# Antibody variants against an Acidiplasma helix-turn-helix protein

Target, an HTH hxlR-type domain-containing protein from Acidiplasma: MESDKRFQELINQINGKWDLIIVNMLKTGEFHFNELLKNINGITPKALSDSLKKLLAHGIIQKDIKNINPVNIVYKLTEKGNALINPINSLVNWQIQCDKKR

Starting antibody Fv: VH: QVQLVQSGAEVKKPGSSVKVSCKASGGIISDYVISWVRQAPGQGLEWMGWIVNLLGLKNYAQKFQGRVIITADESSNTAYMELNSLKSEDTAVYYCAKPYSPDPENYDTLSGNGLDIWGQGTMVTVSS VL: DIVLTQTPLSLPVSLGDQASISCRSSQSVVASNGETYMHWYLQKPGQSPKLLIYKVSNRLSGVPDRFSGSGSGTDFTLKISRVEAEDLGVYFCSQVGEYLRHTFGAGTKLELK

Backbone model:
Amino acid sequence: MESDKRFQELINQINGKWDLIIVNMLKTGEFHFNELLKNINGITPKALSDSLKKLLAHGIIQKDIKNINPVNIVYKLTEKGNALINPINSLVNWQIQCDKKR
Amino acid sequence: QVQLVQSGAEVKKPGSSVKVSCKASGGIISDYVISWVRQAPGQGLEWMGWIVNLLGLKNYAQKFQGRVIITADESSNTAYMELNSLKSEDTAVYYCAKPYSPDPENYDTLSGNGLDIWGQGTMVTVSS
Amino acid sequence: DIVLTQTPLSLPVSLGDQASISCRSSQSVVASNGETYMHWYLQKPGQSPKLLIYKVSNRLSGVPDRFSGSGSGTDFTLKISRVEAEDLGVYFCSQVGEYLRHTFGAGTKLELK
Repeated sequence: MESDKRFQELINQINGKWDLIIVNMLKTGEFHFNELLKNINGITPKALSDSLKKLLAHGIIQKDIKNINPVNIVYKLTEKGNALINPINSLVNWQIQCDKKR
Repeated sequence: QVQLVQSGAEVKKPGSSVKVSCKASGGIISDYVISWVRQAPGQGLEWMGWIVNLLGLKNYAQKFQGRVIITADESSNTAYMELNSLKSEDTAVYYCAKPYSPDPENYDTLSGNGLDIWGQGTMVTVSS
Repeated sequence: DIVLTQTPLSLPVSLGDQASISCRSSQSVVASNGETYMHWYLQKPGQSPKLLIYKVSNRLSGVPDRFSGSGSGTDFTLKISRVEAEDLGVYFCSQVGEYLRHTFGAGTKLELK
């Protein structure tokens, strides 16, 4: 009951098609919008924008302003976002182990 | 190619609010810096603020901070400027505009090019 | 805050004259990337402003080559080599600074003598 509610709350934060892909991309550092757009195959500017807004709202990522004239921004993981990397790796390992048994 | 079409003229009483719309055609409103500029009768141009909805960014001129709300709605391809607590000195033509973009697919840097596409303007009259 | 001072405020001309309009900023308008975001607009009666020149000297497509912009630092000039009837109206200079904040000059009315 309580654990089911907590799991649902977790999933609501990261259940979008692109959400965990973006988090995983950001593990290596900060990225500009166009860098994410270029490196995530098949994502559109709208889909990237929607996912970034969601991840920002849940405190998983943050924006940094690099310059103020002109305005230049990057995205990076927060402490909360960085904590998702090990769970993501565990999910990837689960998938790899399932493929080996084939 | 991009066109910005604004809502019609409004007459308002002091203390009320107005919400002016700016609908894009030939482009996607969320991808642009959309600036709002007003012009009182016989006066010059006054910048109010901007939005880039794709990047989740806004900025307001200090004079309007606390009274202006700039938003965009992707489903209707429309930006909005709402001005609250209207006074007679808010009587003006309100414009939306977007900057010239020689590289329209560069979302990384918001540079300060001039405003090349303007809406037709919306007259807002504040009177008792 | 940056203040843009345009001179003159009114410029009576005859058709065919050369016209020159000055815009001076209260401080440097050179951005951290070395660019100067100083722009010129023409507004005809009953119309929206039209961008003529962006970043000091770059003519927007469709702007006649009789229009030229120049300047650096705090002192900028718009010149019209041969004024035509379609050039009459109010000219505004503008700068874009930190956080894409815009400032406009008060305008220069180009009108027939």

The target site spans helical residues, including F33, N34, P45, S49 and K53, and a stretch of strand and loop from K63 to Y75. Heavy-chain CDR-H2 and CDR-H3 meet both regions, while the light chain meets target I68, N69 and P70. Numbering is sequential along each chain.

All structures and changes in binding described here are computed, not measured. Each variant is made from and compared with the reference, the best design so far.

## Heavy-chain L55Y and L57I

Problem: How do these two CDR-H2 replacements fare together?

Solution: The pair is predicted to be harmful. In the reference, heavy-chain L55 rests against target F33, and heavy-chain L57 against target K63 and I73. The variant cannot be placed reliably. Added bulk or altered branching may fit poorly, but neither replacement can be singled out.

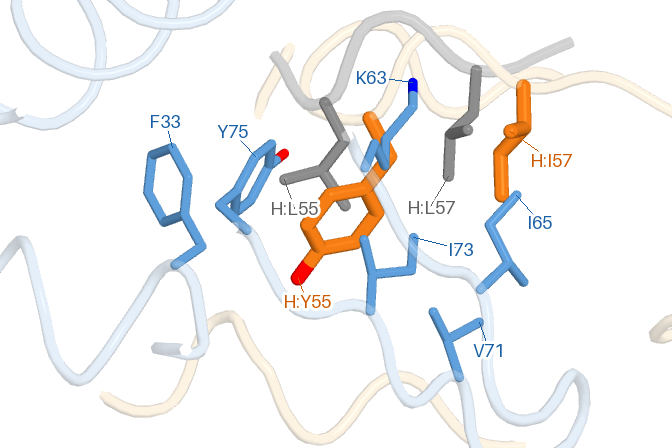
Heavy-chain L55Y and L57I near target F33, K63 and I73, with old side chains gray, new ones orange and target residues blue. Throughout, dashed lines are the polar contacts of just the one model drawn; a bond that most other predictions lack is treated as absent in the text.

## Heavy-chain L54D

Problem: What does aspartate do at this CDR-H2 position?

Solution: It is computed to be strongly unfavorable. The leucine nestles against target F33, P45 and S49, and its backbone hydrogen-bonds to S49. With aspartate, no dependable arrangement emerges, plausibly because a charge suits this largely nonpolar patch badly.

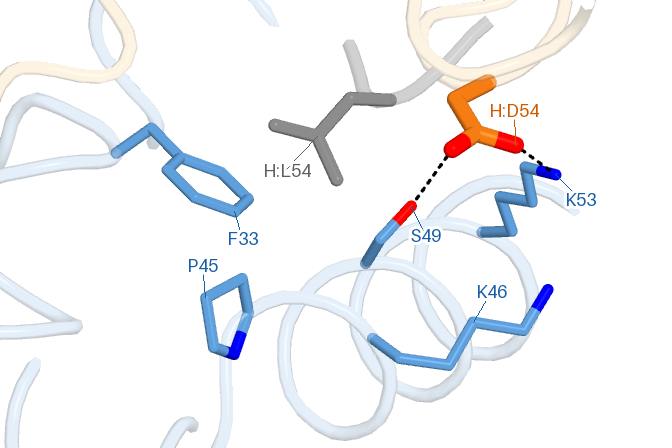
Heavy-chain L54D with target F33, P45 and S49.

## Heavy-chain N53G and L57P

Problem: What follows when glycine and proline enter CDR-H2 together?

Solution: The predicted harm is large. In the reference, heavy-chain N53 bonds through its backbone to target K53, and heavy-chain L57 lies against target K63 and I73. The variant's position is uncertain. Flexible glycine, rigid proline or both may distort the loop.

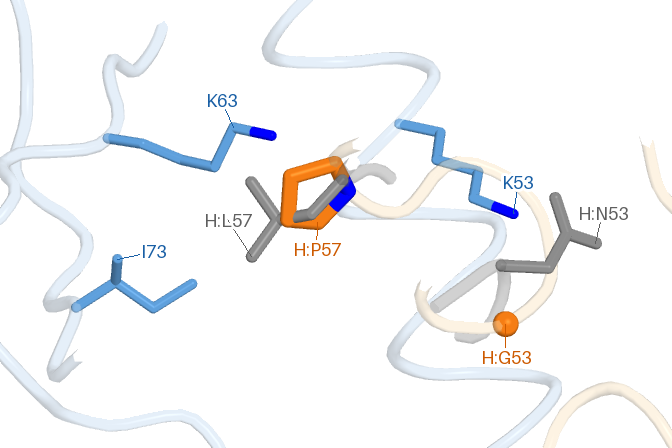
Heavy-chain N53G and L57P, laid onto the reference pose, with target K53, K63 and I73.

## Heavy-chain L54P

Problem: How does proline compare with this CDR-H2 leucine?

Solution: Proline is predicted to be very harmful, and the model settles on no trustworthy complex. Although nonpolar, it probably lacks leucine's reach toward target F33 and P45, and may bend the backbone that bonds to target S49.

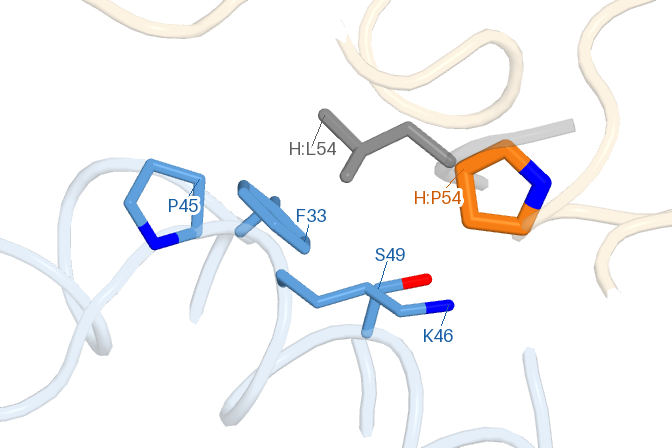
Heavy-chain L54P with target F33, P45 and S49.

## Heavy-chain P99L

Problem: What is the effect of leucine at the base of CDR-H3?

Solution: The replacement is predicted to be helpful and is carried forward. Neither residue steadily touches the target. However, target N69 trades light-chain A31 and S32 for packing with light-chain Y37 and hydrogen bonds to the backbones of heavy-chain G112 and light-chain V96. Removing proline may let the loops resettle, though the contacts do not clearly explain the gain.

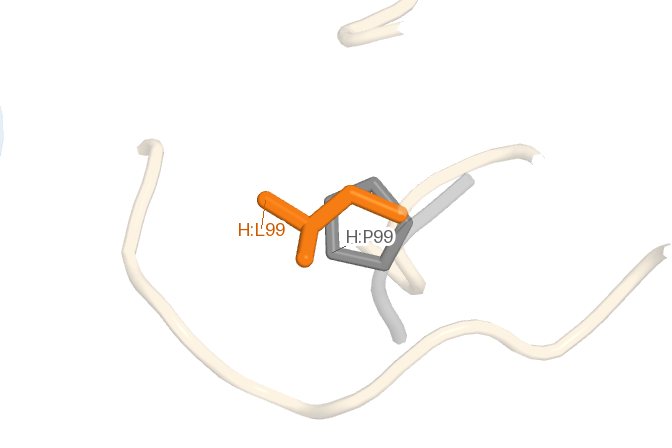
Heavy-chain P99L, with no target residue near enough to draw.

## Heavy-chain G56D and Y107F

Problem: How does an acid in CDR-H2 combine with losing a hydroxyl in CDR-H3?

Solution: Computed to be favorable, both join the reference. Heavy-chain D56 keeps glycine's backbone bond to target K63 and adds packing against target K53, where negative charge may suit the lysines. Heavy-chain Y107 lay against target F33, L37 and P45, with a backbone bond to N34. Phenylalanine loses that bond and sits against F33 and N34. The credit cannot be divided between the replacements.

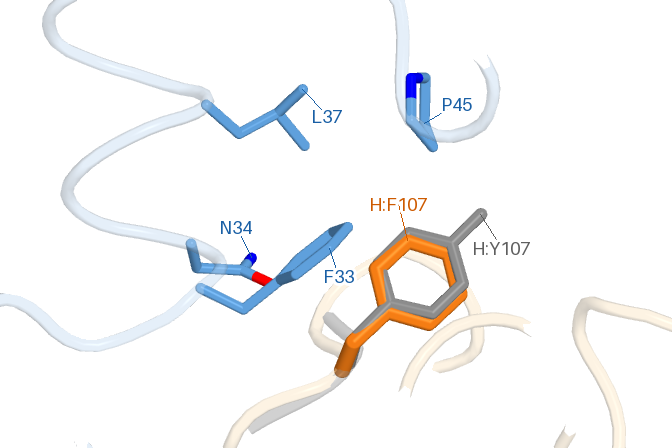
Heavy-chain Y107F with target F33, N34, L37 and P45.

## Heavy-chain D31R

Problem: What does reversing this CDR-H1 charge do?

Solution: The prediction is that it helps, so the reference takes it up. Aspartate had no lasting target contact, whereas arginine leans on target P45, probably thanks to its length. Light-chain Y99 also gains contact with target I65.

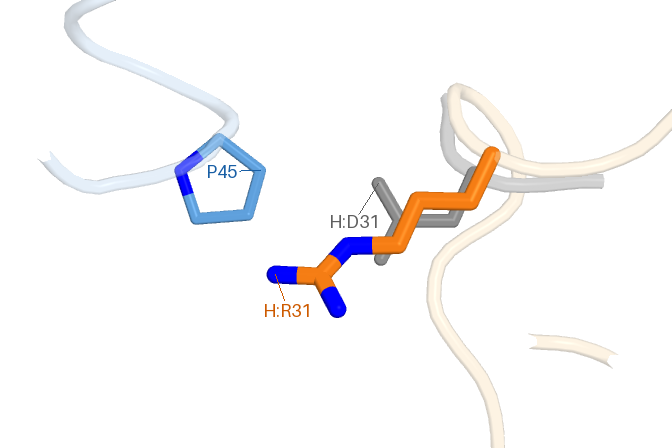
Heavy-chain D31R with target P45.

## Heavy-chain D56Y

Problem: How does an aromatic ring fare at this CDR-H2 position?

Solution: Tyrosine is computed to be unfavorable. It preserves aspartate's packing on target K53 and backbone bond to target K63, but heavy-chain N53 loses its bond to K53. The ring may disturb that lysine, and it offers no complementary charge.

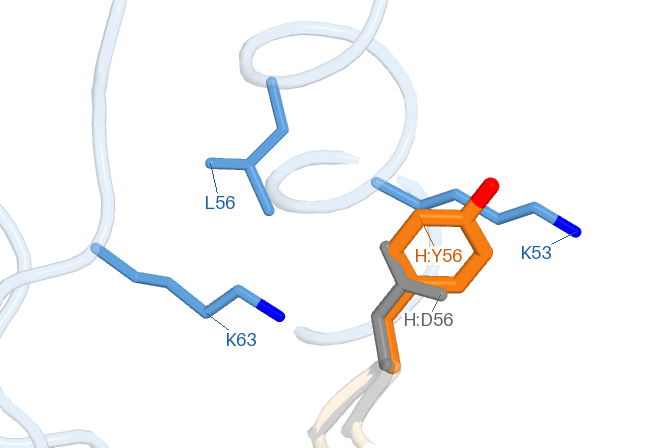
Heavy-chain D56Y with target K53, L56 and K63.

## Heavy-chain F107W

Problem: What comes of enlarging this CDR-H3 ring?

Solution: Tryptophan is predicted to be harmless but no improvement, so phenylalanine stays. The larger ring keeps target F33 and exchanges N34 for P45, suggesting room for different aromatic side chains.

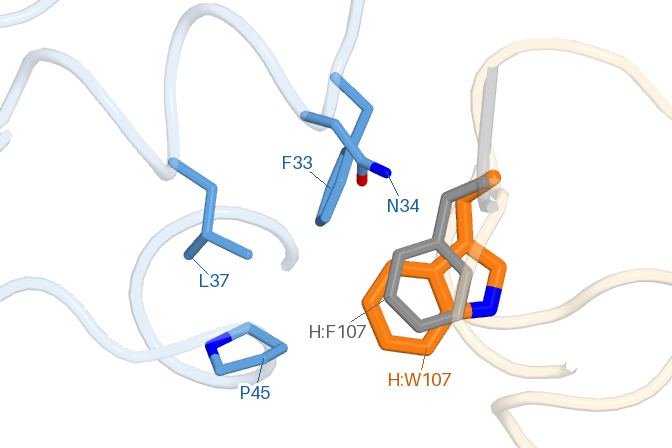
Heavy-chain F107W with target F33, N34, L37 and P45.

## Heavy-chain L54Q

Problem: How does a neutral amide compare with this CDR-H2 leucine?

Solution: Glutamine is computed to be highly unfavorable. It retains contact with target F33 and the backbone bond to S49, but no longer packs against P45 or S49. Hydrogen bonds from heavy-chain T109 to target N72 and light-chain S32 to target N67 also disappear. Even uncharged polarity seems ill suited here.

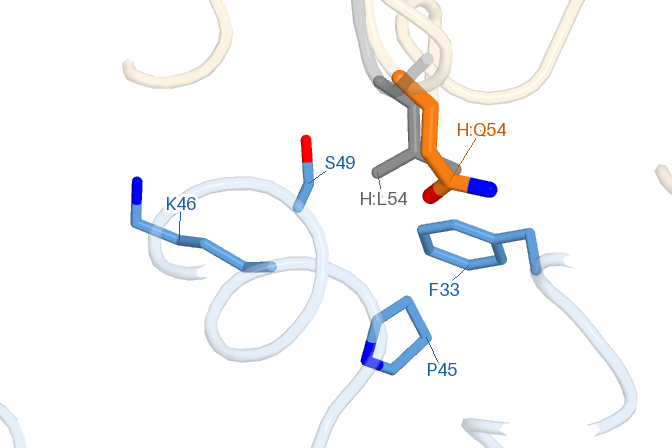
Heavy-chain L54Q with target F33, P45 and S49.

## Heavy-chain N53Y

Problem: What happens when this CDR-H2 asparagine becomes tyrosine?

Solution: The computed effect is neutral, and the reference stands. The bond to target K53 survives, presumably because it uses the backbone. The ring adds packing on that lysine, and heavy-chain F107 gains a backbone bond to target N34, without evident benefit.

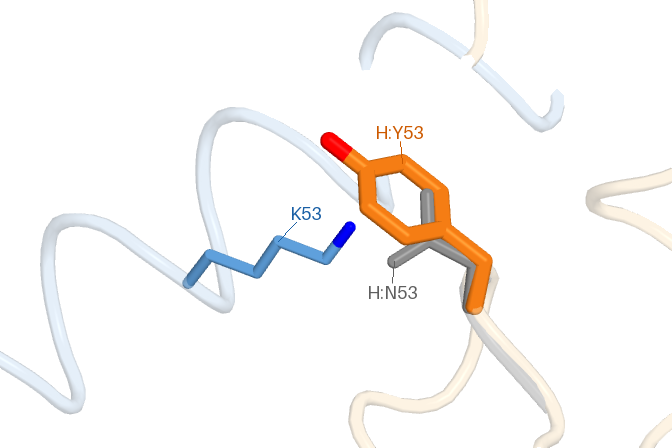
Heavy-chain N53Y with target K53.

## Light-chain Y37F and G97H

Problem: How do these CDR-L1 and CDR-L3 replacements fare together?

Solution: The pair is predicted to be harmless, with no gain, and is not kept. Light-chain Y37 only grazes target N69 and P70, and phenylalanine grazes just N69. At light-chain position 97, either residue merely brushes target I68 and N69. Such marginal contact may explain the indifference.

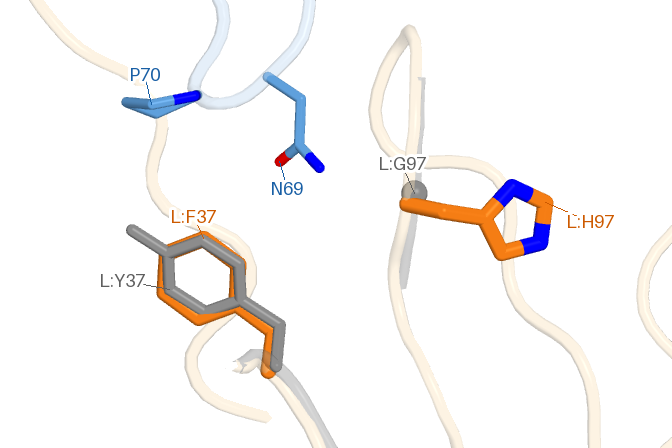
Light-chain Y37F and G97H with target N69 and P70.

## Heavy-chain L54I

Problem: What does shifting this CDR-H2 side chain's branch point do?

Solution: Isoleucine is computed to be neutral, so leucine remains. It loses target F33 but keeps the packing on P45 and S49 and the backbone bond to S49. Heavy-chain F107 meanwhile swaps packing on target N34 for a backbone bond. Unlike aspartate, proline or glutamine, isoleucine offers a branched hydrocarbon, which appears to be what matters.

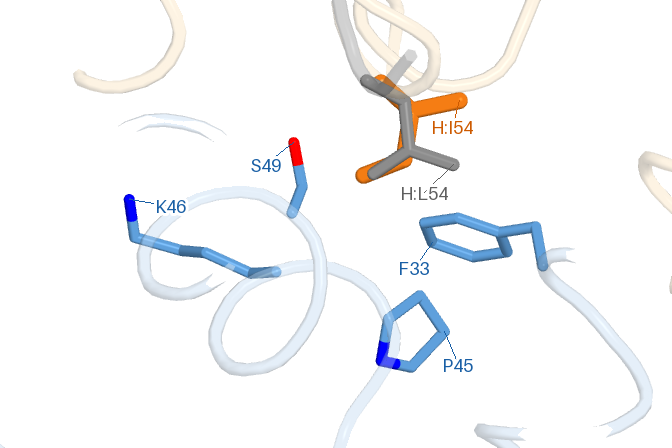
Heavy-chain L54I with target F33, P45 and S49.

## Heavy-chain D108E

Problem: What results from lengthening this CDR-H3 acid by one carbon?

Solution: The replacement is predicted to be harmful. Aspartate hydrogen-bonds to the backbone of target F33 and N34, and its own backbone bonds to target N72. Glutamate keeps the packing on target H32 and N34 but loses all those bonds, probably by overreaching. A new backbone bond from heavy-chain F107 to N34 does not compensate.

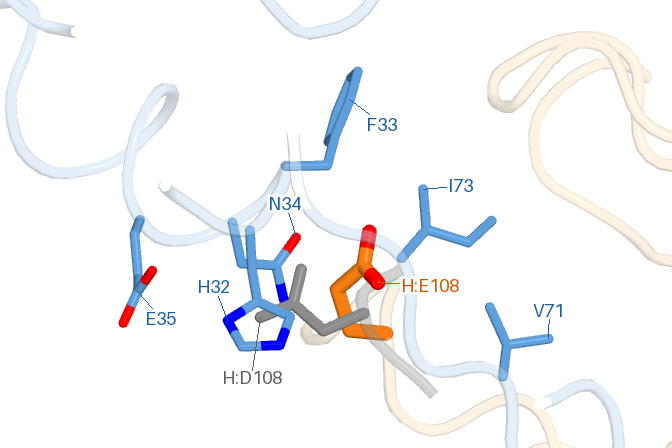
Heavy-chain D108E with target H32, F33 and N34.

## Heavy-chain D108L

Problem: How does a nonpolar side chain fare at this CDR-H3 position?

Solution: Leucine is computed to be severely unfavorable. It lies against target F33 and N34 but makes none of aspartate's hydrogen bonds. Heavy-chain T109 also loses target P70 and N72, although heavy-chain N106 gains a bond to N34. Both length and polarity appear to matter here.

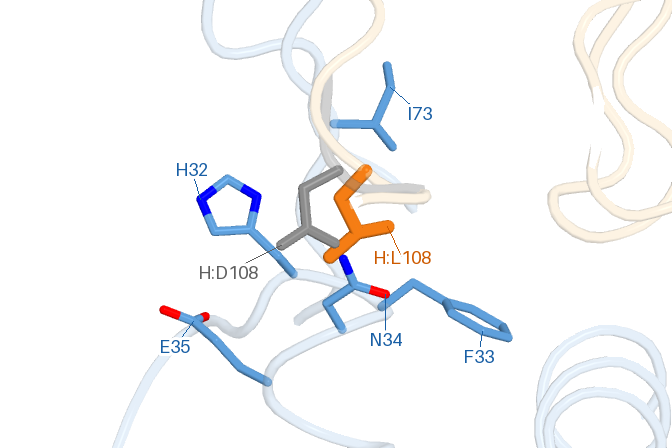
Heavy-chain D108L with target H32, F33 and N34.

## The resulting design

The best design carries heavy-chain D31R, G56D, P99L and Y107F. It is predicted to be far more favorable than the start, with a confidently modelled interface in which light-chain A31 and S32 again meet target N69.

Final sequences: VH: QVQLVQSGAEVKKPGSSVKVSCKASGGIISRYVISWVRQAPGQGLEWMGWIVNLLDLKNYAQKFQGRVIITADESSNTAYMELNSLKSEDTAVYYCAKLYSPDPENFDTLSGNGLDIWGQGTMVTVSS VL: DIVLTQTPLSLPVSLGDQASISCRSSQSVVASNGETYMHWYLQKPGQSPKLLIYKVSNRLSGVPDRFSGSGSGTDFTLKISRVEAEDLGVYFCSQVGEYLRHTFGAGTKLELK

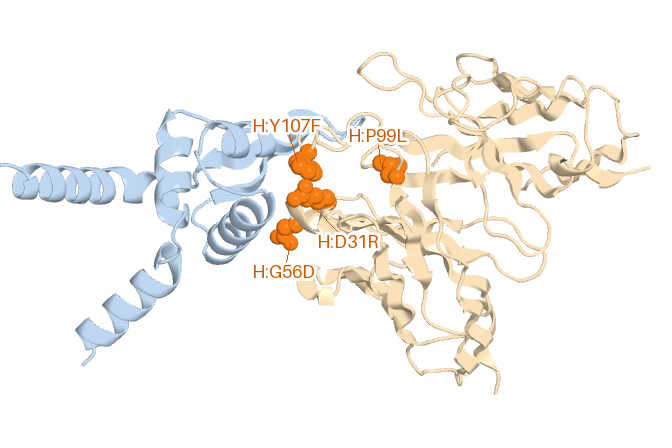
The whole final complex, with the target pale blue, the antibody pale orange and side chains that differ from the start as orange spheres.

## What this target wants

The predictions favor two heavy-chain anchors: leucine or isoleucine at position 54 against target P45 and S49, and aspartate at 108, bonding to the backbone of target F33 and N34. They also favor heavy-chain R31 reaching target P45, L99 over proline, and D56 by the target lysines together with F107 against target F33. Heavy-chain position 107 tolerates tryptophan, and 53 tolerates tyrosine. The light-chain contacts along target I68 to P70 remain largely untested.

On the heavy chain, the predictions argue against polar residues or proline at 54, a longer acid or a nonpolar residue at 108, and tyrosine at 56. They also disfavor L55Y with L57I and N53G with L57P, each judged only as a pair.